Antibody designs against a bacterial winged helix-turn-helix transcriptional regulator

The starting design was an antibody Fv modelled across a loop and the neighbouring helices and strands of a bacterial winged helix-turn-helix transcriptional regulator. Nothing was measured experimentally; structures and binding effects alike were computational predictions.

Target: MNEENNALLEAISKRFKLLSDSNRLLVLSYLKNEEMNVTQIIDATGLKQANVSKILNFLAQEKVVGRRKEGNSVYYHIEDESIFELCSIVCENLQKSTANFAKLVSSENPFLNAS

Starting design: VH: QVQLQESGAELVRPGASVKLSCKASGYVSTFNPYNWVKQRPGQGLEWIGNIRQSNGKTNYNQKFKDKATLTVDKSSNTAYIQLSSPTSEDSAVYYCTRPNRLLTYWGQGTTLTVSA VL: DIQLTQSPALMSASPGEKVTMTCSASSSVLFFYWYQQKPRSSPKPWIYLHPPLESGVPARFSGSGSGTSYSLTISSMEAEDAATYYCQQSRVFVHTFGGGTKLELK

In silico complex, binder last:
Amino acid sequence: MNEENNALLEAISKRFKLLSDSNRLLVLSYLKNEEMNVTQIIDATGLKQANVSKILNFLAQEKVVGRRKEGNSVYYHIEDESIFELCSIVCENLQKSTANFAKLVSSENPFLNAS
Amino acid sequence: QVQLQESGAELVRPGASVKLSCKASGYVSTFNPYNWVKQRPGQGLEWIGNIRQSNGKTNYNQKFKDKATLTVDKSSNTAYIQLSSPTSEDSAVYYCTRPNRLLTYWGQGTTLTVSA
Amino acid sequence: DIQLTQSPALMSASPGEKVTMTCSASSSVLFFYWYQQKPRSSPKPWIYLHPPLESGVPARFSGSGSGTSYSLTISSMEAEDAATYYCQQSRVFVHTFGGGTKLELK
Repeated sequence: MNEENNALLEAISKRFKLLSDSNRLLVLSYLKNEEMNVTQIIDATGLKQANVSKILNFLAQEKVVGRRKEGNSVYYHIEDESIFELCSIVCENLQKSTANFAKLVSSENPFLNAS
Repeated sequence: QVQLQESGAELVRPGASVKLSCKASGYVSTFNPYNWVKQRPGQGLEWIGNIRQSNGKTNYNQKFKDKATLTVDKSSNTAYIQLSSPTSEDSAVYYCTRPNRLLTYWGQGTTLTVSA
Repeated sequence: DIQLTQSPALMSASPGEKVTMTCSASSSVLFFYWYQQKPRSSPKPWIYLHPPLESGVPARFSGSGSGTSYSLTISSMEAEDAATYYCQQSRVFVHTFGGGTKLELK
């Protein structure tokens, strides 16, 4: 029982660590819109080839992206759509927190209108 | 080589549900989504939403989420847009588009007319 | 959501004139394209700026820009270039078009 729970927690933790890299998120964002090969991803992101290759190999190993061979090119596509659901939840909450803070600052400045 | 063939023009009464189709020919990855775009007469282009063929996942422009329903049939390589409760505001040309190798392919458009 | 503001809404140019139109985004974008549309025709992809691709359109057309500011330039206007031009952006969840720039032959 405890070993299965520890394995599950470790698996969940590993998935969130995968998402804790801005370059990985950028690559995933482009792949959401269409499948791409390494050259196309380099051109879109401006990242170095070695960095893009390392990111894609890691994402494929973790089964977040898949590969499709076409001639001499390998194309990558999203296999795990849940990462975008997670990112959407986080993004929405960050927007709410930013908007709430901005509203508090605006409503907390009555002295500009007291004169 | 990629071609998107849309269904023919439609004339419908207000409130009568309508379903438009877009059939792809030539090879396009099932991971590349179909997009739908609306253009009213004399006006600009509006993105409605898209659907990924491989898994049926949709993204909608918030403006259209209660108006449009996107579906796809993998076996016929055909995407559909269904418009609920059409009004005169829904009279437009509806285009389907699809990316392939970073190029964007457009269908010929389907004219929908909603008239009493 | 990202708003794309095209400027000007309407412009005219004589043959041989240099034409420049702009598209401003409210935030940075992942994909950016220009489309050409003539009356009673579907929009045609015209310039792929981000990621950049060769488009096969006449060499007199060029695009530039990054982040939130983009432009389309015709180095020397020809009669066939009279059309409406739209910019388009794509991000993870949302795709948006500009309101268009109508280019007329003077």

Antibody residues carry H: (heavy chain) or L: (light chain) and are numbered sequentially along each chain; unprefixed residues are the target's.

H:Ser29, H:Asn32, H:Pro99 and H:Leu102 held the loop at Glu34 and Glu35, while H:Arg52 and H:Arg101 formed salt bridges with Glu81 and Glu70, respectively. L:Leu30 and L:Phe31 lay against Tyr30, and L:Val92 and L:Phe93 against Phe84.

The first design swapped H:phenylalanine 31 to tyrosine, H:proline 33 to asparagine and H:arginine 101 to glutamine. It was predicted to associate less readily than the start. H:Asn33 gained hydrogen bonds to Asn33 and the Lys32 backbone, but losing the Glu70 salt bridge and L:Leu30's contacts may have outweighed them.

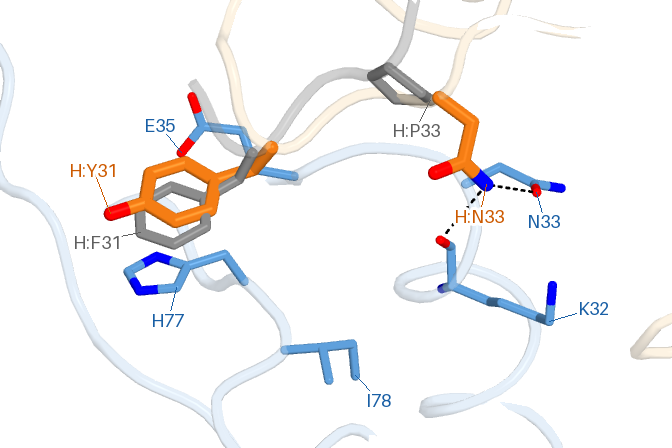
H:phenylalanine 31 to tyrosine and H:proline 33 to asparagine (old side chains gray, new orange), with target Lys32, Asn33, Glu35 and His77 (blue). In every panel, a dashed line is a polar contact in that particular model; the description keeps to bonds found in a majority of the models.

With H:arginine 101 to glutamine, L:leucine 30 to histidine, L:valine 92 to phenylalanine and L:histidine 95 to tryptophan, expected binding was far weaker than the start's. No reliable pose emerged to explain why.

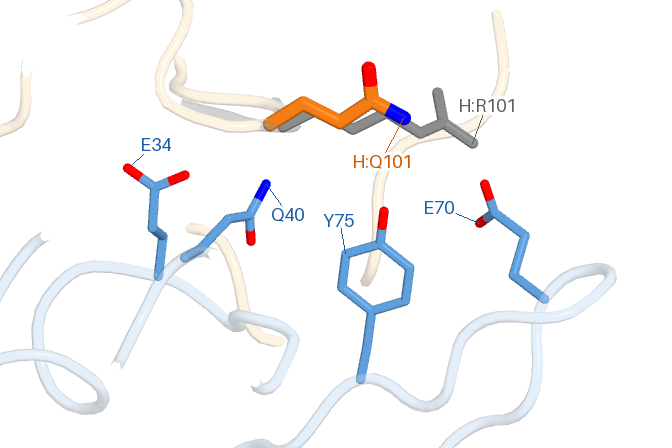
H:arginine 101 to glutamine, overlaid on the earlier pose near Glu34 and Glu70.

Swapping L:leucine 30 to alanine, L:phenylalanine 31 to alanine and L:phenylalanine 93 to tyrosine left a weaker predicted binder. The alanines, probably too short to cover Tyr30, gave up that packing. L:Tyr93 met Lys32 instead of Phe84 and Ser88, and the Glu70 salt bridge disappeared.

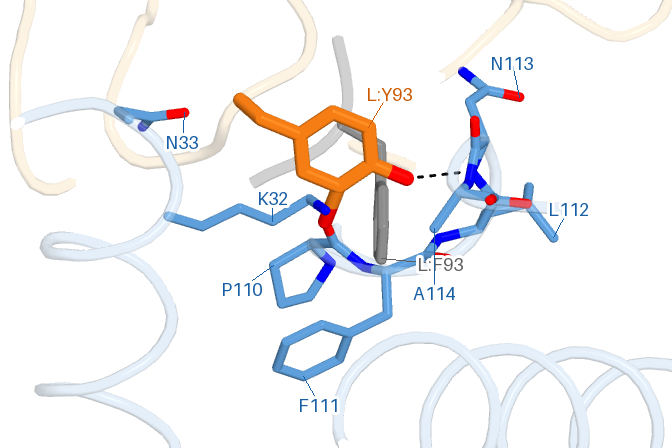
L:phenylalanine 93 to tyrosine, with Lys32, Asn33 and Phe111.

The design with H:serine 29 to isoleucine, L:phenylalanine 31 to tyrosine and L:phenylalanine 93 to isoleucine was predicted to associate far less readily than the start. Its placement was uncertain, although isoleucine lacks the hydroxyl that suited H:Ser29 to Glu35.

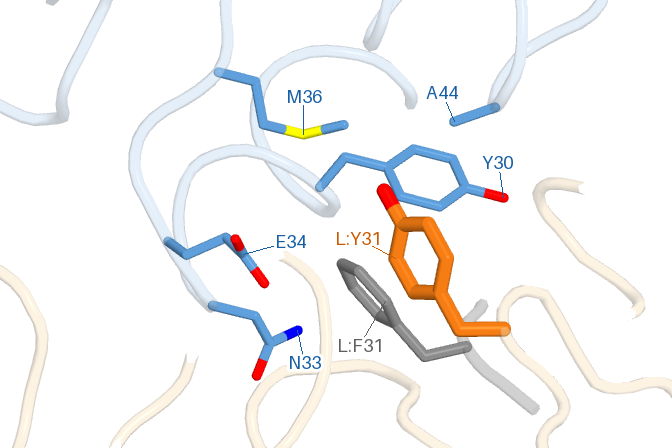
L:phenylalanine 31 to tyrosine, overlaid on the earlier pose near Tyr30 and Asn33.

For L:histidine 95 to phenylalanine alone, expected binding was weaker than the start's. Either ring only grazed Asn33, so the cost may have been indirect: L:Leu30 lost its hold on Tyr30, though L:Pro51 gained contact there.

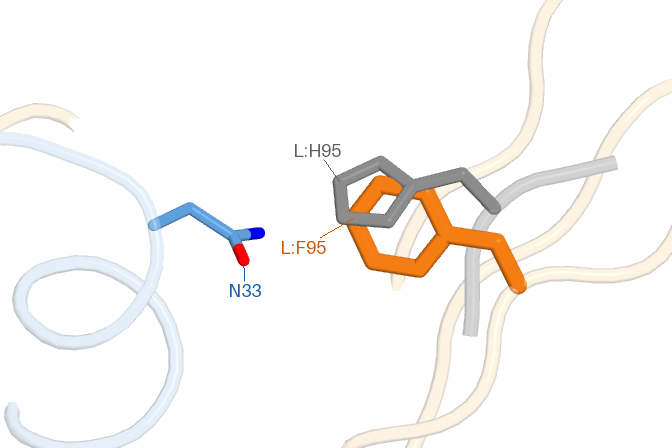
L:histidine 95 to phenylalanine, beside Asn33.

Swapping H:threonine 30 to glutamate, H:phenylalanine 31 to tyrosine, L:phenylalanine 31 to histidine and L:phenylalanine 93 to tyrosine gave a stronger predicted binder, which became the running best. L:His31 kept a ring against Tyr30 while hydrogen bonding to Ser29 and Asn33, plausibly suiting this partly polar patch. H:Tyr31 added contact with Glu35, L:Tyr93 moved to Lys32 and Cys87, and H:Glu30 made no lasting contact. The gain came despite losing the Glu70 salt bridge, and no single swap could be credited.

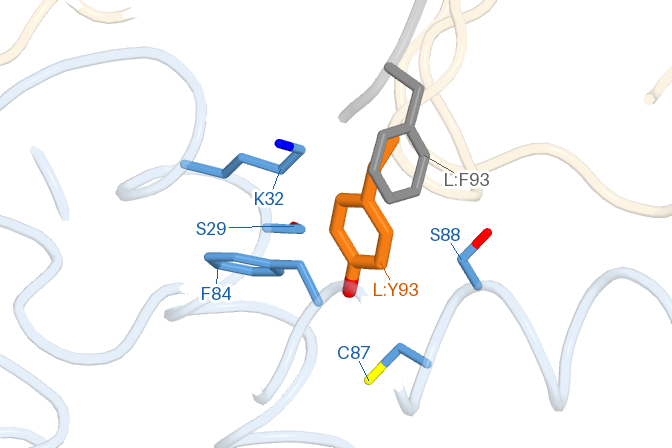
L:phenylalanine 93 to tyrosine, with Lys32, Phe84, Cys87 and Ser88.

With L:phenylalanine 32 to valine, the antibody was predicted to associate far less readily than the running best. Neither residue steadily touched the target, yet packing on Ser29, Asn33 and Glu81 was lost from positions in both chains. The ring may have braced the binding loops.

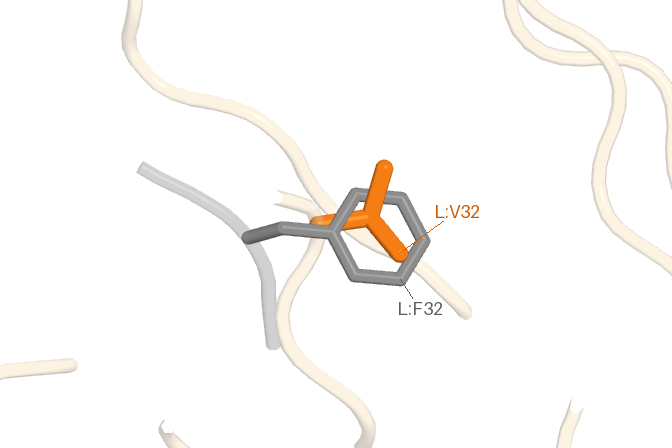
L:phenylalanine 32 to valine, with the old binder overlaid on the new pose and no target residue close enough to draw.

For L:arginine 91 to phenylalanine, expected binding was stronger, and the swap was carried forward. Arginine had only brushed Cys91, whereas phenylalanine settled against it. With no other contact changing, the likely benefit was a nonpolar ring meeting a hydrophobic, sulfur-bearing side chain.

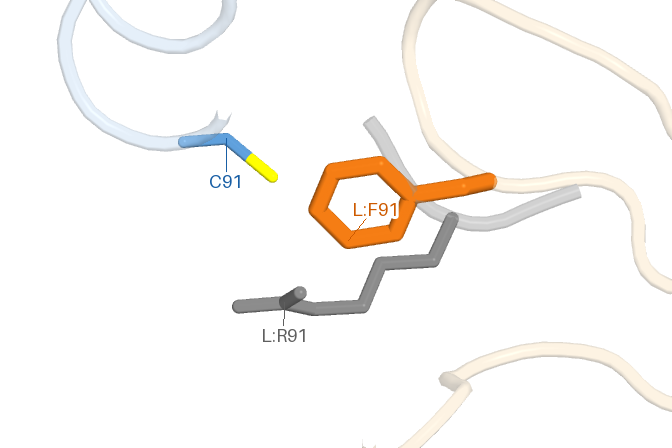
L:arginine 91 to phenylalanine, beside Cys91.

Swapping H:tyrosine 31 to phenylalanine, H:asparagine 59 to aspartate and H:leucine 102 to phenylalanine left a predicted binder about as good as the running best, which stayed. H:Asp59 formed a salt bridge with Lys32 and H:Phe102 reached Gln40 and Ala44, while H:Pro33 slipped off Asn33. The added contacts brought no net advantage.

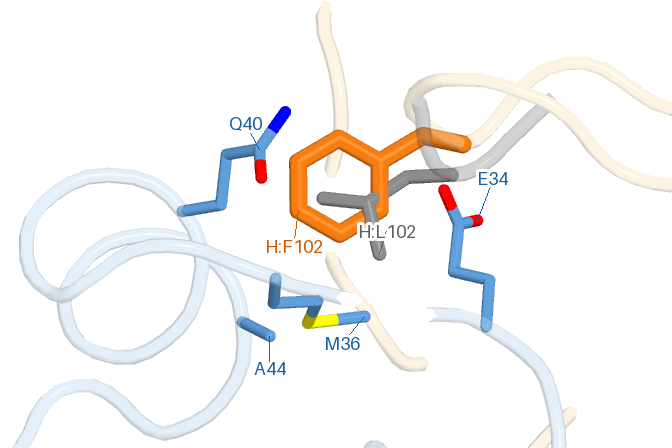
H:leucine 102 to phenylalanine, with Glu34, Met36, Gln40 and Ala44.

The design with H:asparagine 55 to arginine, H:proline 99 to lysine, L:leucine 30 to glutamine and L:proline 51 to isoleucine was predicted to associate far less readily. Neither new positive charge formed a salt bridge. Although L:Gln30 hydrogen bonded to Tyr30, the pose shifted and H:Ser29 and H:Tyr31 released Glu35, a possible cause.

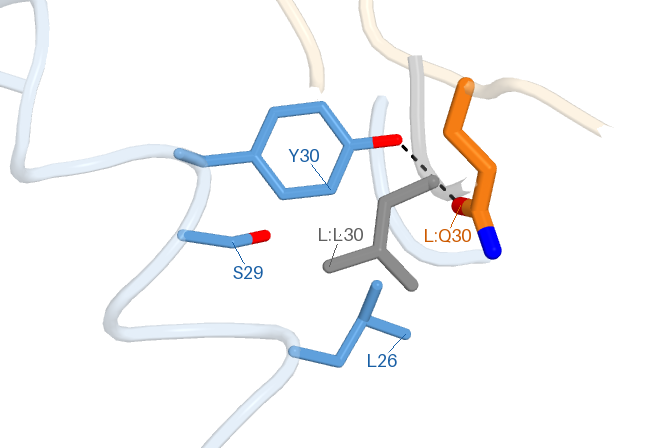
L:leucine 30 to glutamine, with Leu26, Ser29 and Tyr30.

For H:proline 99 to asparagine, L:leucine 30 to tyrosine, L:valine 92 to tryptophan and L:tyrosine 93 to leucine, expected binding was far weaker. The swaps replaced side chains resting on Glu34, Phe84 and Ser88, and the new contacts could not be established.

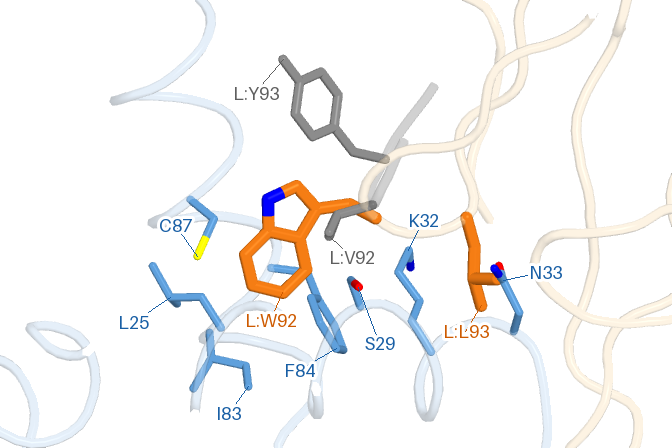
L:valine 92 to tryptophan and L:tyrosine 93 to leucine, overlaid on the earlier pose near Lys32 and Phe84.

Swapping H:tyrosine 31 to serine, H:asparagine 32 to histidine, H:proline 99 to asparagine and L:leucine 30 to tyrosine left a much weaker predicted binder. No dependable pose was found, perhaps because the replaced heavy-chain residues had held Glu34 and Glu35.

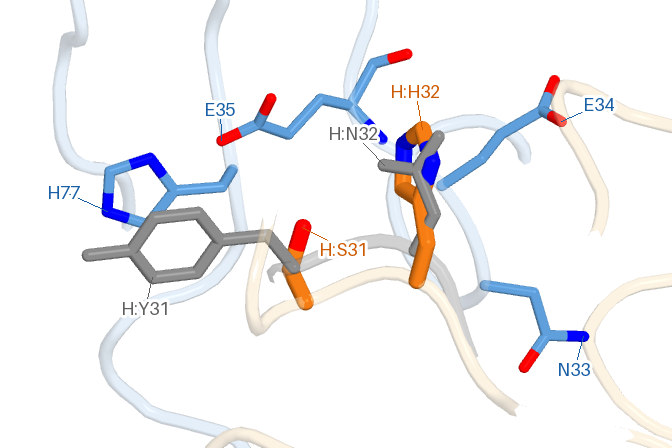
H:asparagine 32 to histidine and H:tyrosine 31 to serine, with Glu34, Glu35 and His77.

With H:tyrosine 31 to leucine, H:arginine 101 to tyrosine, L:serine 27 to histidine and L:tyrosine 93 to histidine, the antibody was predicted to associate far less readily. H:Tyr101 reached Gln40 and Tyr75, and L:His27 reached Gln95 and Thr98. Losses elsewhere may have mattered more: L:His93 traded Ser88 for Lys32, H:Pro99 left Glu34, and H:Lys57 no longer rested on Glu81.

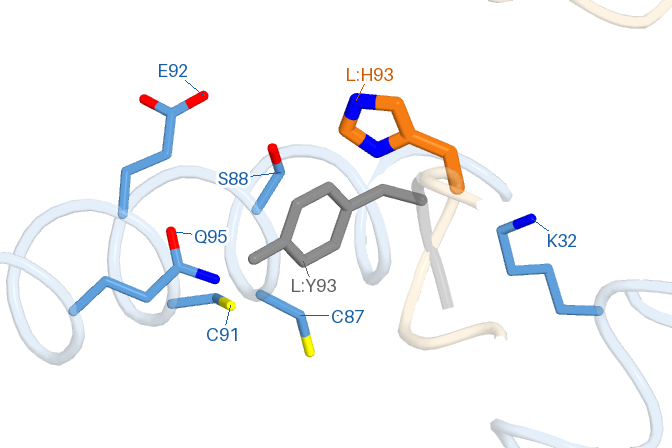
L:tyrosine 93 to histidine, with Lys32, Cys87 and Ser88.

For H:serine 29 to asparagine, L:phenylalanine 91 to tyrosine, L:valine 92 to arginine and L:tyrosine 93 to histidine, expected binding was far weaker. The pose was unresolved, though a more polar light-chain loop might have suited Phe84 and Cys91 poorly.

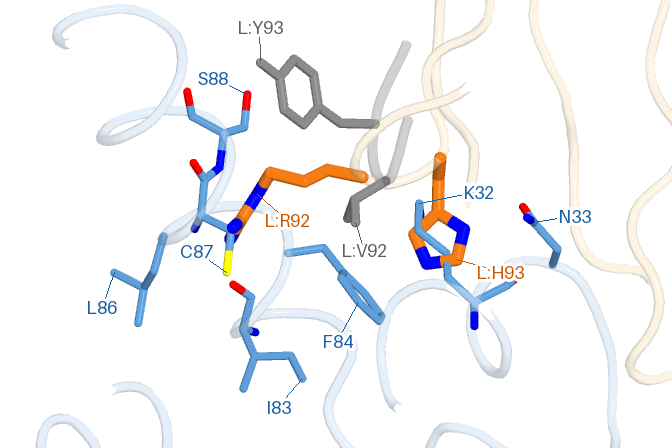
L:tyrosine 93 to histidine and L:valine 92 to arginine, overlaid on the earlier pose near Phe84 and Ser88.

Swapping H:proline 33 to asparagine, H:lysine 57 to tyrosine and L:serine 90 to asparagine gave a stronger predicted binder, the new running best. Where proline had simply rested on Asn33, H:Asn33 hydrogen bonded to its side chain and backbone, and to the Lys32 backbone. Unlike proline, asparagine has backbone and side-chain donors to offer an exposed loop. H:Tyr57 kept contact with Glu81 but gave up a salt bridge to Glu85, and L:Asn90 had no stable partner. The same H:Asn33 bonds had appeared in the weaker first design, so they did not guarantee a gain.

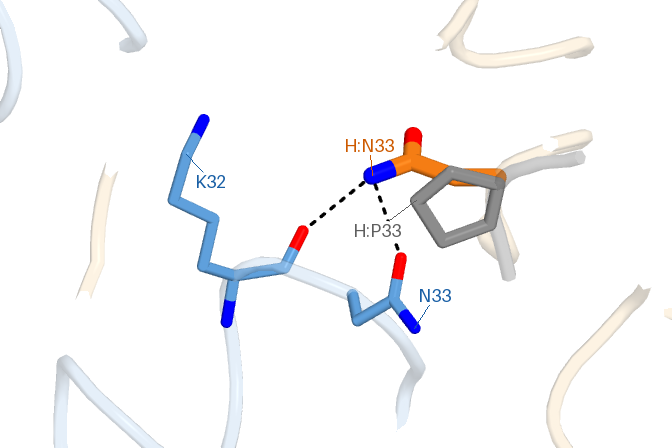
H:proline 33 to asparagine, with Lys32 and Asn33.

On this background, the design with L:histidine 95 to phenylalanine was predicted to associate about as readily as the running best, and was not kept. The ring now sat against Asn33, which histidine had only skimmed, without evident benefit.

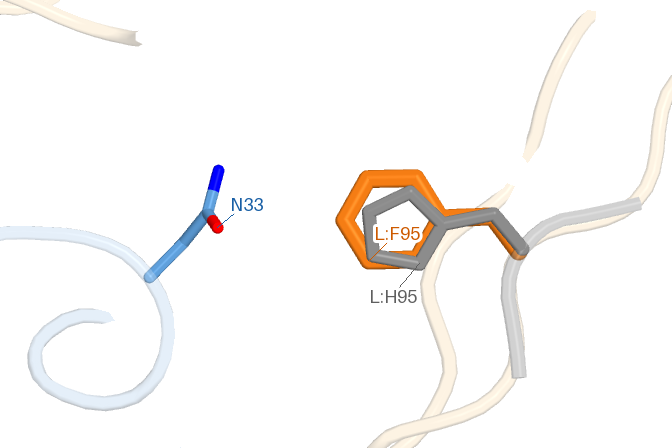
L:histidine 95 to phenylalanine, next to Asn33.

For H:serine 29 to isoleucine, H:arginine 52 to aspartate and L:tyrosine 93 to methionine, expected binding was far weaker. The antibody could not be placed reliably, but aspartate would plausibly repel Glu81, with which arginine had paired.

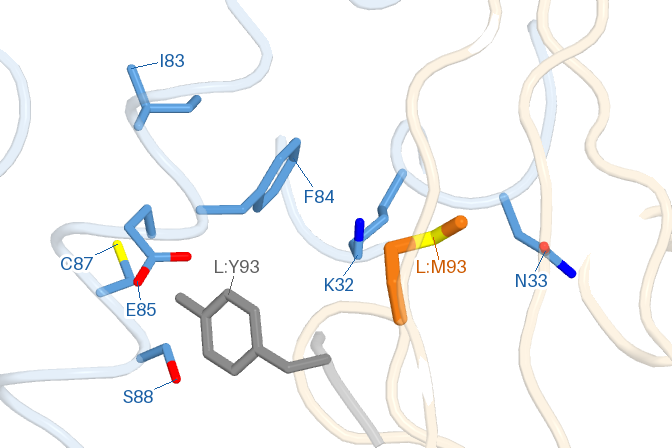
L:tyrosine 93 to methionine, overlaid on the earlier pose near Phe84 and Ser88.

The best design overall carried H:Glu30, H:Tyr31, H:Asn33, H:Tyr57, L:His31, L:Asn90, L:Phe91 and L:Tyr93. It had a confidently modelled interface and was predicted to bind far better than the start.

Final design: VH: QVQLQESGAELVRPGASVKLSCKASGYVSEYNNYNWVKQRPGQGLEWIGNIRQSNGYTNYNQKFKDKATLTVDKSSNTAYIQLSSPTSEDSAVYYCTRPNRLLTYWGQGTTLTVSA VL: DIQLTQSPALMSASPGEKVTMTCSASSSVLHFYWYQQKPRSSPKPWIYLHPPLESGVPARFSGSGSGTSYSLTISSMEAEDAATYYCQQNFVYVHTFGGGTKLELK

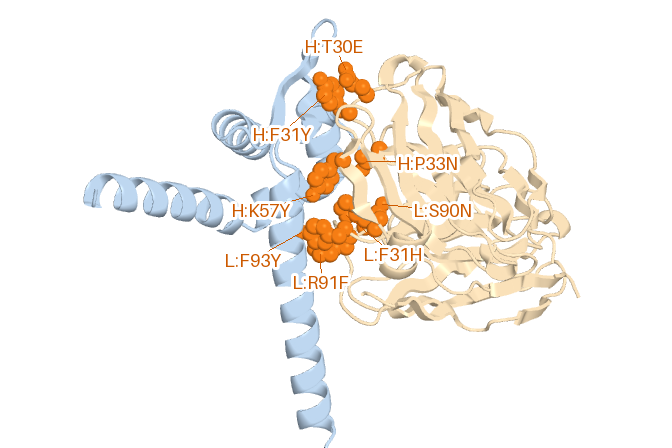
The final complex, with the target pale blue, the binder pale orange and side chains differing from the start as orange spheres.

The predictions favored a hydrogen-bonded grip on the loop from Lys32 to Glu35, using small polar side chains at H:Ser29, H:Asn32 and H:Asn33, packing from H:Tyr31, H:Pro99 and H:Leu102, and a positive H:Arg52 facing Glu81. On the helices they favored rings: polar L:His31 by Ser29 and Tyr30, L:Tyr93 by Phe84 and Ser88, and nonpolar L:Phe91 on Cys91, the only gain isolated to one swap. The Glu70 salt bridge appeared dispensable.

The clearest swap to avoid was L:phenylalanine 32 to valine, despite its lack of steady target contact. Designs that replaced H:Ser29 or H:Pro99, enlarged L:Val92, or put anything but phenylalanine or tyrosine at L:93 were all predicted to bind far worse, though always alongside other swaps. Overall, the predictions favored added contacts that preserved both the loop grip and the light chain's packing on the helices.